User: The target is bacterial ribose-5-phosphate isomerase A, and my binder is a nanobody. What chemical problem does the site pose?

Target: MPHDADATTRFKRQAGEAAAQEVRSDMVVGLGHGSTAVWALREIGRRLAAGEITNVRGVPCSRAVAEDARAAGIPLLDLPGPDDEATGTPFIDLTIDGADEVDPALNLIKGGGGALLREKIVAQASRREIIVADADKLTSALGTRFALPVEVLADAAGLVARFLRRLGAEPALRRRKDGSPFVTDAGNHILDCRLSPLAAPGAAEDLAAKLGQRAGIVAHGLFLKLCDELVVAGPDGLKRLSPPAPTER

Starting nanobody: QVQLQESGGGLVQPGGSLRLSCAASGFTFSFYEMYWVRQAPEKGLEWVSTIIEESGITYYADSVKGRFTVSRDNAKNTLYLQMNSLKPEDAAQYYCAKLHITEGFTLELYRGQGTQVTVSS

Backbone model:
């Protein structure tokens, strides 16, 4: 049975607002795209307006998030240019973002909102990445619920789709309501790829490696080892999880 | 307290059928993906099937595809596995499972005590 829509919104809000409490004054904060991450963005804005935190700068993961951040009163910061003086790595203190699926290793599928390229750039530039989710996102194997988004150069989309079919995936071009191709902020297309759940050990890593080698693929929705903490809310409460320790697995 | 109680195992001949049941309590059953996993002697846990909702969204291991059918009755908090055309390699302890957040704050499969399926050759 489908979940109650009001309950799902409450869980998203609980997770987002809880994660936003991790923001401290003077942080550079990555601002994720999506219906759960927006609650963290709004709470950061509320905390700034109330004077609870100061001198927080946001790095938005999409143009839509940049608009939300401005409306919430969050000052924005651009990613550094190639000529900027090195200011320490990582550039971003904390990113709060959502996910479409989360597995037991805290690996993710992302890209339902179409912002996966910049989301991954921001995650890789972050000291910490907190993922916020309602419990619907938990799965034992990536690909169980959500088609894997693959962002492709428009000119290469047909050949990349053939490549994806040879891998056993079922790619579909993402479209707008009017039937035209969806276009990302970077001007690219997305192939939404149905695939068998990635249940075998190393399956997600193997697929990510193959996708990373294919010319024409700009980004993909497998976010591996990019989640430092999961904040998840569901009918059985709010929980915080860390990835399994490498020395024990 | 989360509880999963499997039943319906037994001894069958090759080609026979069994229907496993799993009674669930202590959590909001309808909210969670449910799994069947199995363990043969001296082997690790093997995923068998996943069901997301009462209709339409199920997955199967290649070794059981076409022979096994997973279903759930959310009103009765019960998960089922219909096993047809059983083979000797299907002999195992069968568990129903769900994702569970441990006291150590990790996400792991929680499984019941299991029910034994034996296929005589």
């Amino acid at each position: 049975m489908p979940h109650d829509a009001d309950a799902t919104t409450r869980f998203k809000r609980q997770a987002g607002e809880a994660a936003a409490q991790e923001v401290r004054s003077d942080m550079v904060v990555g601002l994720g795209h999506g219906s759960t991450a927006v609650w963290a963005l709004r709470e950061i804005g509320r905390r700034l307006a109330a004077g609870e935190i100061t001198n927080v700068r946001g790095v938005p993961c999409s143009r839509a998030v940049a608009e939300d951040a401005r409306a919430a009163g969050i000052p924005l910061l651009d990613l550094p240019g190639p000529d900027d003086e090195a200011t320490g790595t990582p550039f971003i203190d904390l990113t709060i973002d959502g996910a479409d699926e989360v597995d037991p290793a805290l690996n993710l599928i992302k890209g339902g909102g179409g912002a996966l390229l910049r989301e991954k750039i921001v995650a890789q530039a972050s000291r910490r990445e907190i993922i916020v989710a309602d419990a619907d996102k938990l799965t034992s194997a990536l690909g169980t619920r959500f088609a894997l988004p693959v962002e492709v150069l428009a000119d290469a989309a047909g050949l990349v789709a053939r490549f994806l079919r040879r891998l056993g995936a079922e790619p579909a071009l993402r479209r707008r309501k009017d039937g035209s191709p969806f276009v990302t902020d970077a001007g690219n297309h997305i192939l939404d790829c149905r695939l068998s759940p990635l249940a075998a050990p190393g399956a997600a890593e193997d697929l990510a490696a193959k996708l990373g080698q294919r010319a024409g693929i700009v980004a993909h929705g497998l976010f591996l080892k990019l989640c430092d903490e999961l904040v998840v809310a569901g009918p059985d409460g709010l929980k915080r999880l860390s990835p399994p320790a490498p020395t024990e697995r | 307290q989360v509880q999963l109680q499997e039943s319906g195992g037994g001894l069958v001949q090759p080609g026979g059928s069994l229907r496993l049941s799993c009674a669930a309590s202590g959590f909001t059953f309808s909210f969670y993906e449910m799994y069947w996993v199995r363990q043969a002697p001296e082997k690790g846990l093997e995923w068998v099937s996943t069901i997301i909702e009462e209709s339409g969204i199920t997955y199967y291991a290649d070794s059981v595809k076409g022979r096994f059918t997973v279903s759930r009755d959310n009103a009765k908090n019960t998960l089922y596995l219909q096993m047809n055309s059983l083979k000797p390699e299907d002999a195992a302890q069968y568990y129903c499972a769900k994702l569970h957040i441990t006291e150590g704050f990790t996400l792991e499969l929680y499984r019941g005590q299991g029910t034994q399926v034996t296929v005589s050759s």

Advisor: The site is a stretch of loops and strands where hydrophobic side chains lie among charged groups and exposed backbone. A binder has to cover the greasy parts while finding partners for the polar groups it takes out of water. All structures and binding outcomes here are computed rather than measured. Residues are numbered sequentially along each chain, with no antibody numbering scheme.

User: With the starting nanobody as the reference, is the L107W mutant worse at binding?

Advisor: Yes, it is predicted to be far worse. Leu107 in CDR3 rests against the target's Pro104 and Leu138, and with tryptophan there is no reliable model of the complex. The large indole probably cannot fit the hydrophobic spot that leucine occupies.

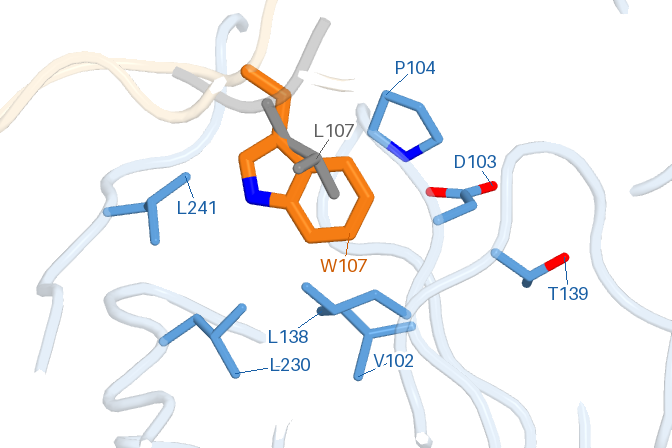
L107W near target Pro104 and Leu138, with the old side chain in gray, the new one in orange and target residues in blue. The close-ups each come from a single predicted structure, whose polar contacts are dashed; the discussion ignores those that don't recur across predictions.

User: How would you rate F31H as an edit?

Advisor: Very harmful, by prediction. Phe31 in CDR1 touches the target's His3, Phe11, Ala135, Asp136 and Pro235, whereas the histidine mutant cannot be placed with confidence. Histidine keeps a flat ring, so that shape alone seems insufficient here.

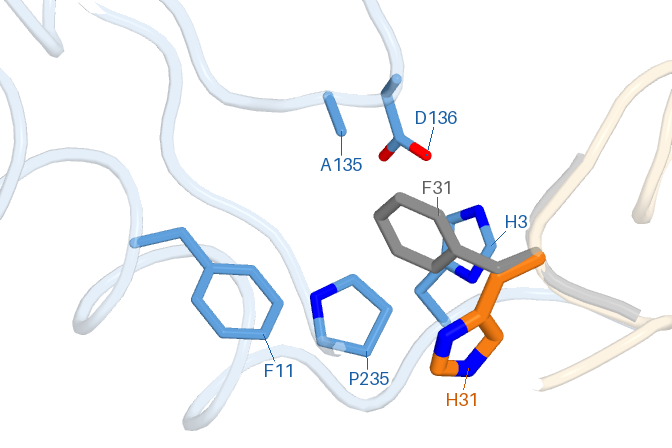
F31H among target His3, Phe11, Ala135, Asp136 and Pro235.

User: Quick check on I52T: gain, loss, or wash?

Advisor: A large predicted loss. Ile52 in CDR2 lies against target Thr144 and Arg145, and the mutant has no dependable bound arrangement. Threonine keeps the branching but is smaller and more polar, which suggests that this contact needs hydrophobic bulk.

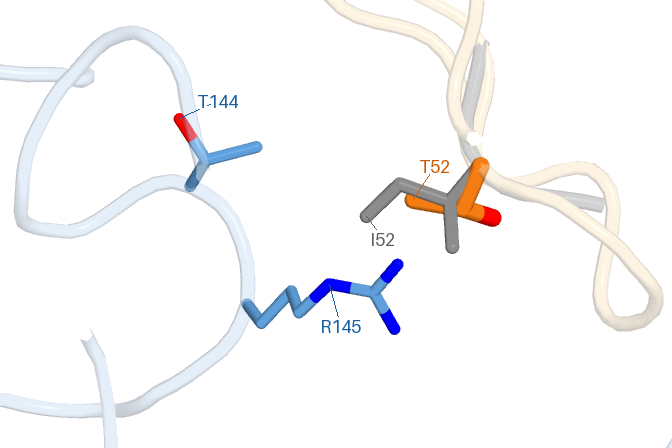
I52T beside target Thr144 and Arg145.

User: Does Y35R bind less well than the reference?

Advisor: Yes, it is expected to bind much less well. Tyr35 in CDR1 leans on target Ser140 and hydrogen-bonds to its backbone. With arginine, the docking becomes uncertain. Arginine can donate hydrogen bonds too, but it may miss the ring's packing, and its charge may be unwelcome near the target loop carrying Arg145.

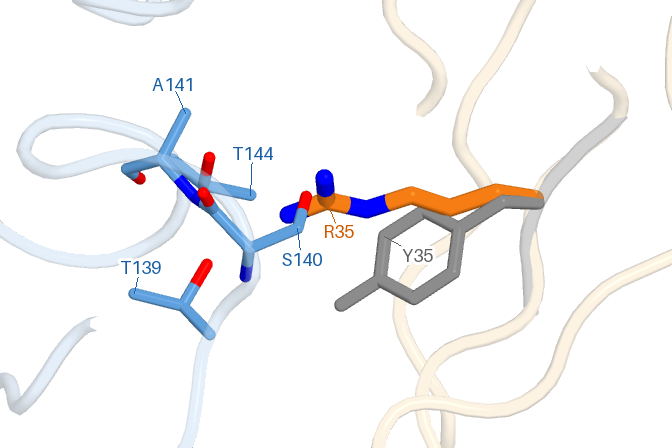
Y35R with target Thr139, Ser140, Ala141 and Thr144.

User: What is your rating of T106S?

Advisor: Strongly harmful in the prediction. Thr106 in CDR3 only grazes target Leu241 and Ser242, yet removing its methyl group leaves no convincing complex. The contacts don't explain this, though the branched side chain might help shape the loop.

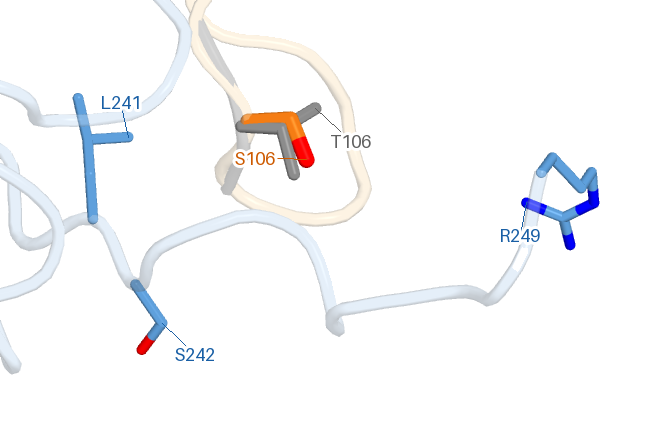
T106S near target Leu241, Ser242 and Arg249.

User: Is Y32A a gain, a loss, or a wash?

Advisor: A heavy computed loss. Tyr32 in CDR1 hydrogen-bonds to target Asp236, and the alanine mutant has no trustworthy placement. The hydroxyl and the ring disappear together, so either the bond or the ring's support of the loop could matter.

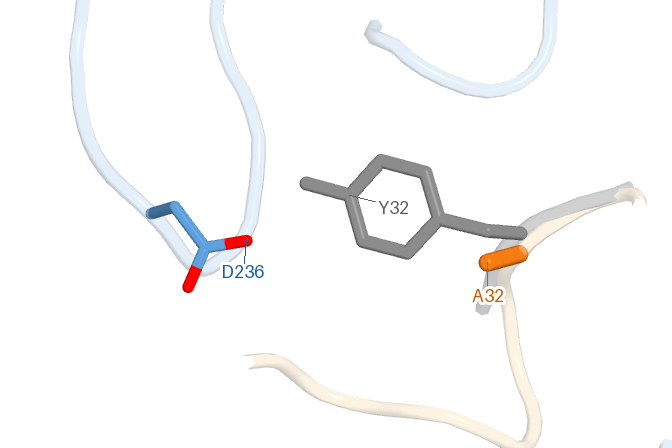
Y32A next to target Asp236.

User: Is the F31M mutant worse than the reference?

Advisor: No, it is predicted to be better, and it becomes the reference. Met31 keeps the contact with target Pro235, gives up phenylalanine's other partners and reaches target Met1. Elsewhere, the binder's framework Trp47 now meets target Pro197, and Glu53 in CDR2 forms a salt bridge with target Arg145. A flexible side chain may let the nanobody settle differently, so the benefit could come partly from those distant contacts.

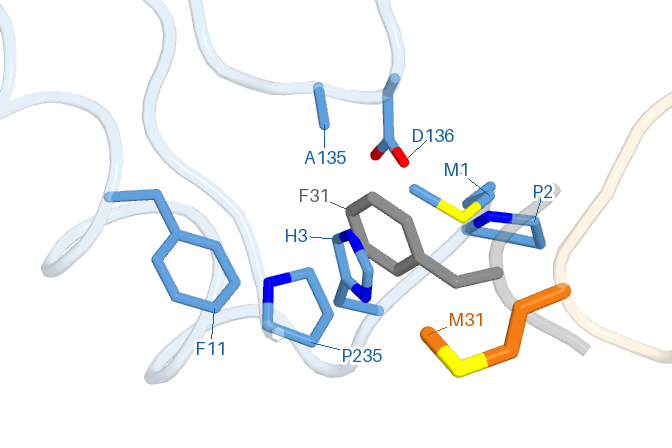
F31M with target Met1, His3, Phe11, Ala135, Asp136 and Pro235.

User: Rate S55G on that background.

Advisor: Most likely very harmful, according to the model. Ser55 in CDR2 has no persistent contact with the target, but the glycine mutant lacks a well-defined binding mode. No lost contact accounts for that. Glycine may loosen the loop that presents the binder's Ile52 and Glu53.

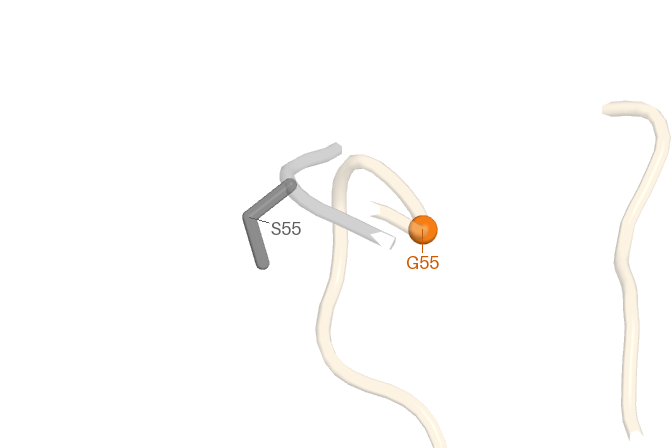
S55G in the nanobody, with no target residue close enough to be drawn.

User: And L107Y: gain, loss, or wash?

Advisor: A large modelled loss. Leucine's fit against target Pro104 and Leu138 gives way to an uncertain complex. Tyrosine and tryptophan both fare badly, which suggests that this patch has room for an aliphatic side chain but not a bulky aromatic one.

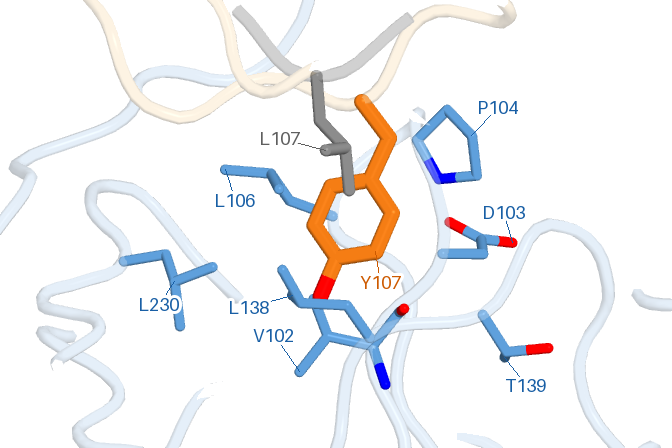
L107Y near target Val102, Asp103, Pro104 and Leu138.

User: Is M31L a weaker binder than the reference?

Advisor: Yes, far weaker by prediction. Met31 touches target Met1 and Pro235, while the leucine mutant cannot be docked reliably. Both side chains are hydrophobic and similar in size, so greasiness alone appears not to be enough. Leucine's branched shape may fit poorly.

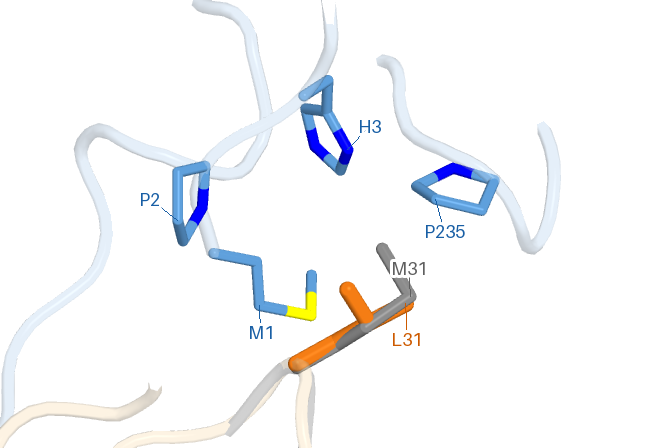
M31L beside target Met1, Pro2, His3 and Pro235.

User: How does I52L rate?

Advisor: Beneficial, the prediction says, so the reference now carries F31M and I52L. Isoleucine touches target Thr144 and Arg145, and leucine keeps only Arg145, while Phe105 in CDR3 gains packing against target Leu241. Taken with the threonine mutant, this suggests that position 52 needs hydrophobic bulk and does better with the branch farther from the backbone.

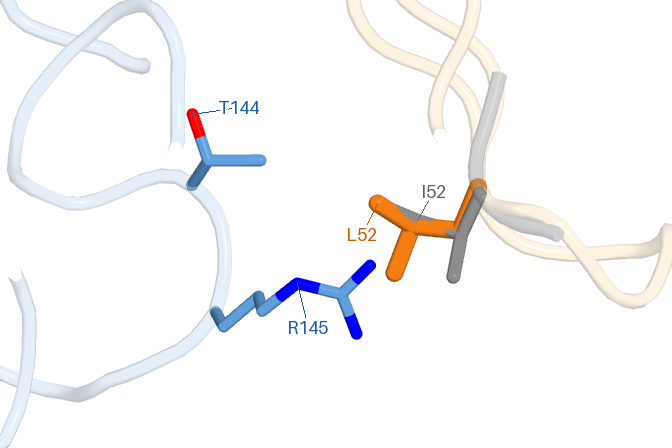
I52L beside target Thr144 and Arg145.

User: Quick check on L99Q: which way does it go?

Advisor: A steep predicted loss. Leu99 in CDR3 sits against target Leu138, Thr139 and Ser140, and no credible complex emerges with glutamine. Burying an amide there probably costs hydration without supplying suitable hydrogen bonds in return.

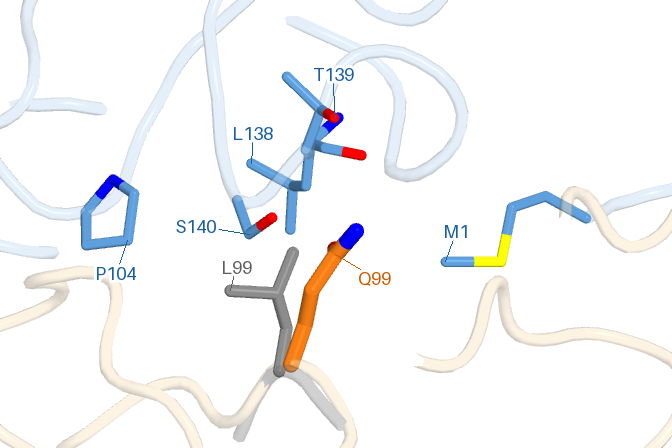
L99Q with target Pro104, Leu138, Thr139 and Ser140.

User: Is L99V worse than the reference?

Advisor: Yes, it is computed to be much worse. Valine is hydrophobic, but this mutant also has no secure placement. It is shorter than leucine and may not reach the target stretch from Leu138 to Ser140, so both reach and nonpolar character seem to count.

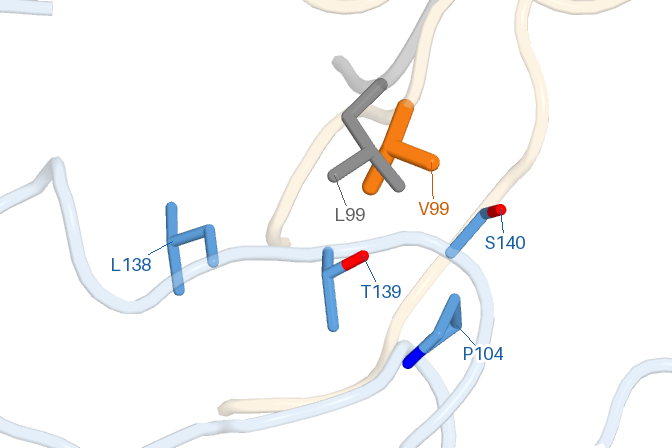
L99V with target Pro104, Leu138, Thr139 and Ser140.

User: How would you rate M31D?

Advisor: Beneficial by prediction, and it becomes the reference. Just before this edit, Met31 touches only target Met1. Asp31 keeps that contact and adds a backbone-to-backbone hydrogen bond with it, while the binder's Tyr59 gains a hydrogen bond to target Arg194. Neither new bond uses the carboxylate, so a charge pair is not the evident cause. Aspartate may instead favor a loop conformation that suits the target's N-terminus.

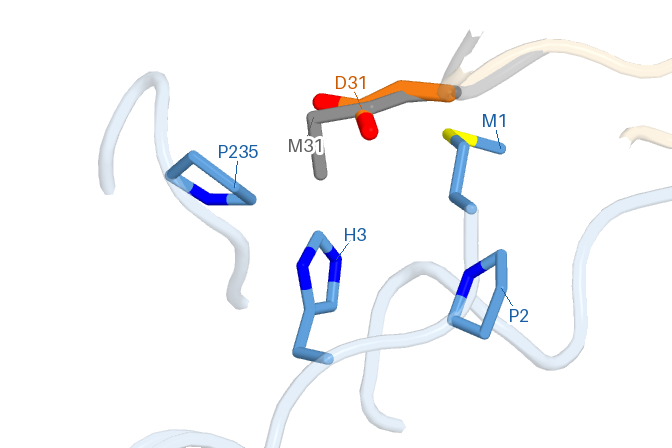
M31D beside target Met1, Pro2, His3 and Pro235.

User: Which design is best overall?

Advisor: The one with Asp31 and Leu52, which is predicted to bind far better than the start. Its net edits are F31D and I52L.

Its sequence: QVQLQESGGGLVQPGGSLRLSCAASGFTFSDYEMYWVRQAPEKGLEWVSTILEESGITYYADSVKGRFTVSRDNAKNTLYLQMNSLKPEDAAQYYCAKLHITEGFTLELYRGQGTQVTVSS

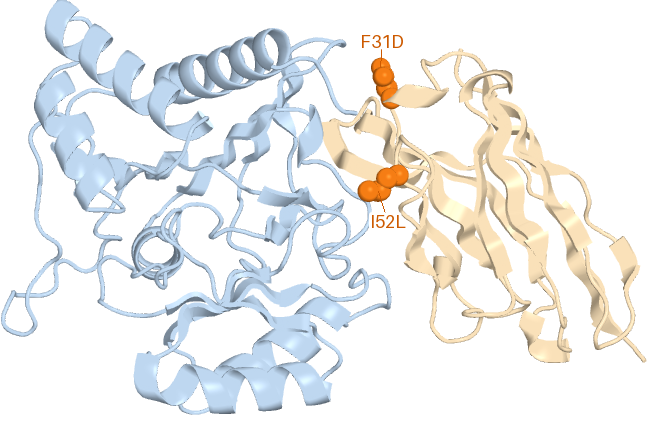
The whole final complex, with the target in pale blue, the nanobody in pale orange and its Asp31 and Leu52 side chains as orange spheres.

User: So what does this target want from a binder?

Advisor: The predictions favor closely fitted aliphatic side chains in CDR3, with Leu99 and Leu107 around target Leu138. Alongside them, Ile101 lies against target Lys239 and Leu241, and the Phe105 backbone bonds to target Ser242, though neither position is varied.

At the target loop from Thr139 to Arg145, the favored design mixes packing with polar bonds. The binder's Leu52 rests on Arg145, Glu33 and Glu53 form salt bridges with it, and Tyr35 and Tyr59 hydrogen-bond to the loop's backbone. Nearby, the binder's Trp47 covers target Pro197 and Ala199. Of these positions, only 35 and 52 are probed by edits.

At binder position 31, the predictions prefer aspartate, then methionine, then phenylalanine, and disfavor histidine and leucine, a pattern that follows no simple rule of polarity. They also argue against large aromatics at 107, a shorter or polar side chain at 99, threonine at 52 and arginine at 35. Finally, they favor keeping the binder's Tyr32, Ser55 and Thr106: none is a main contact in the final model, yet trimming each in an earlier design carries a large predicted cost.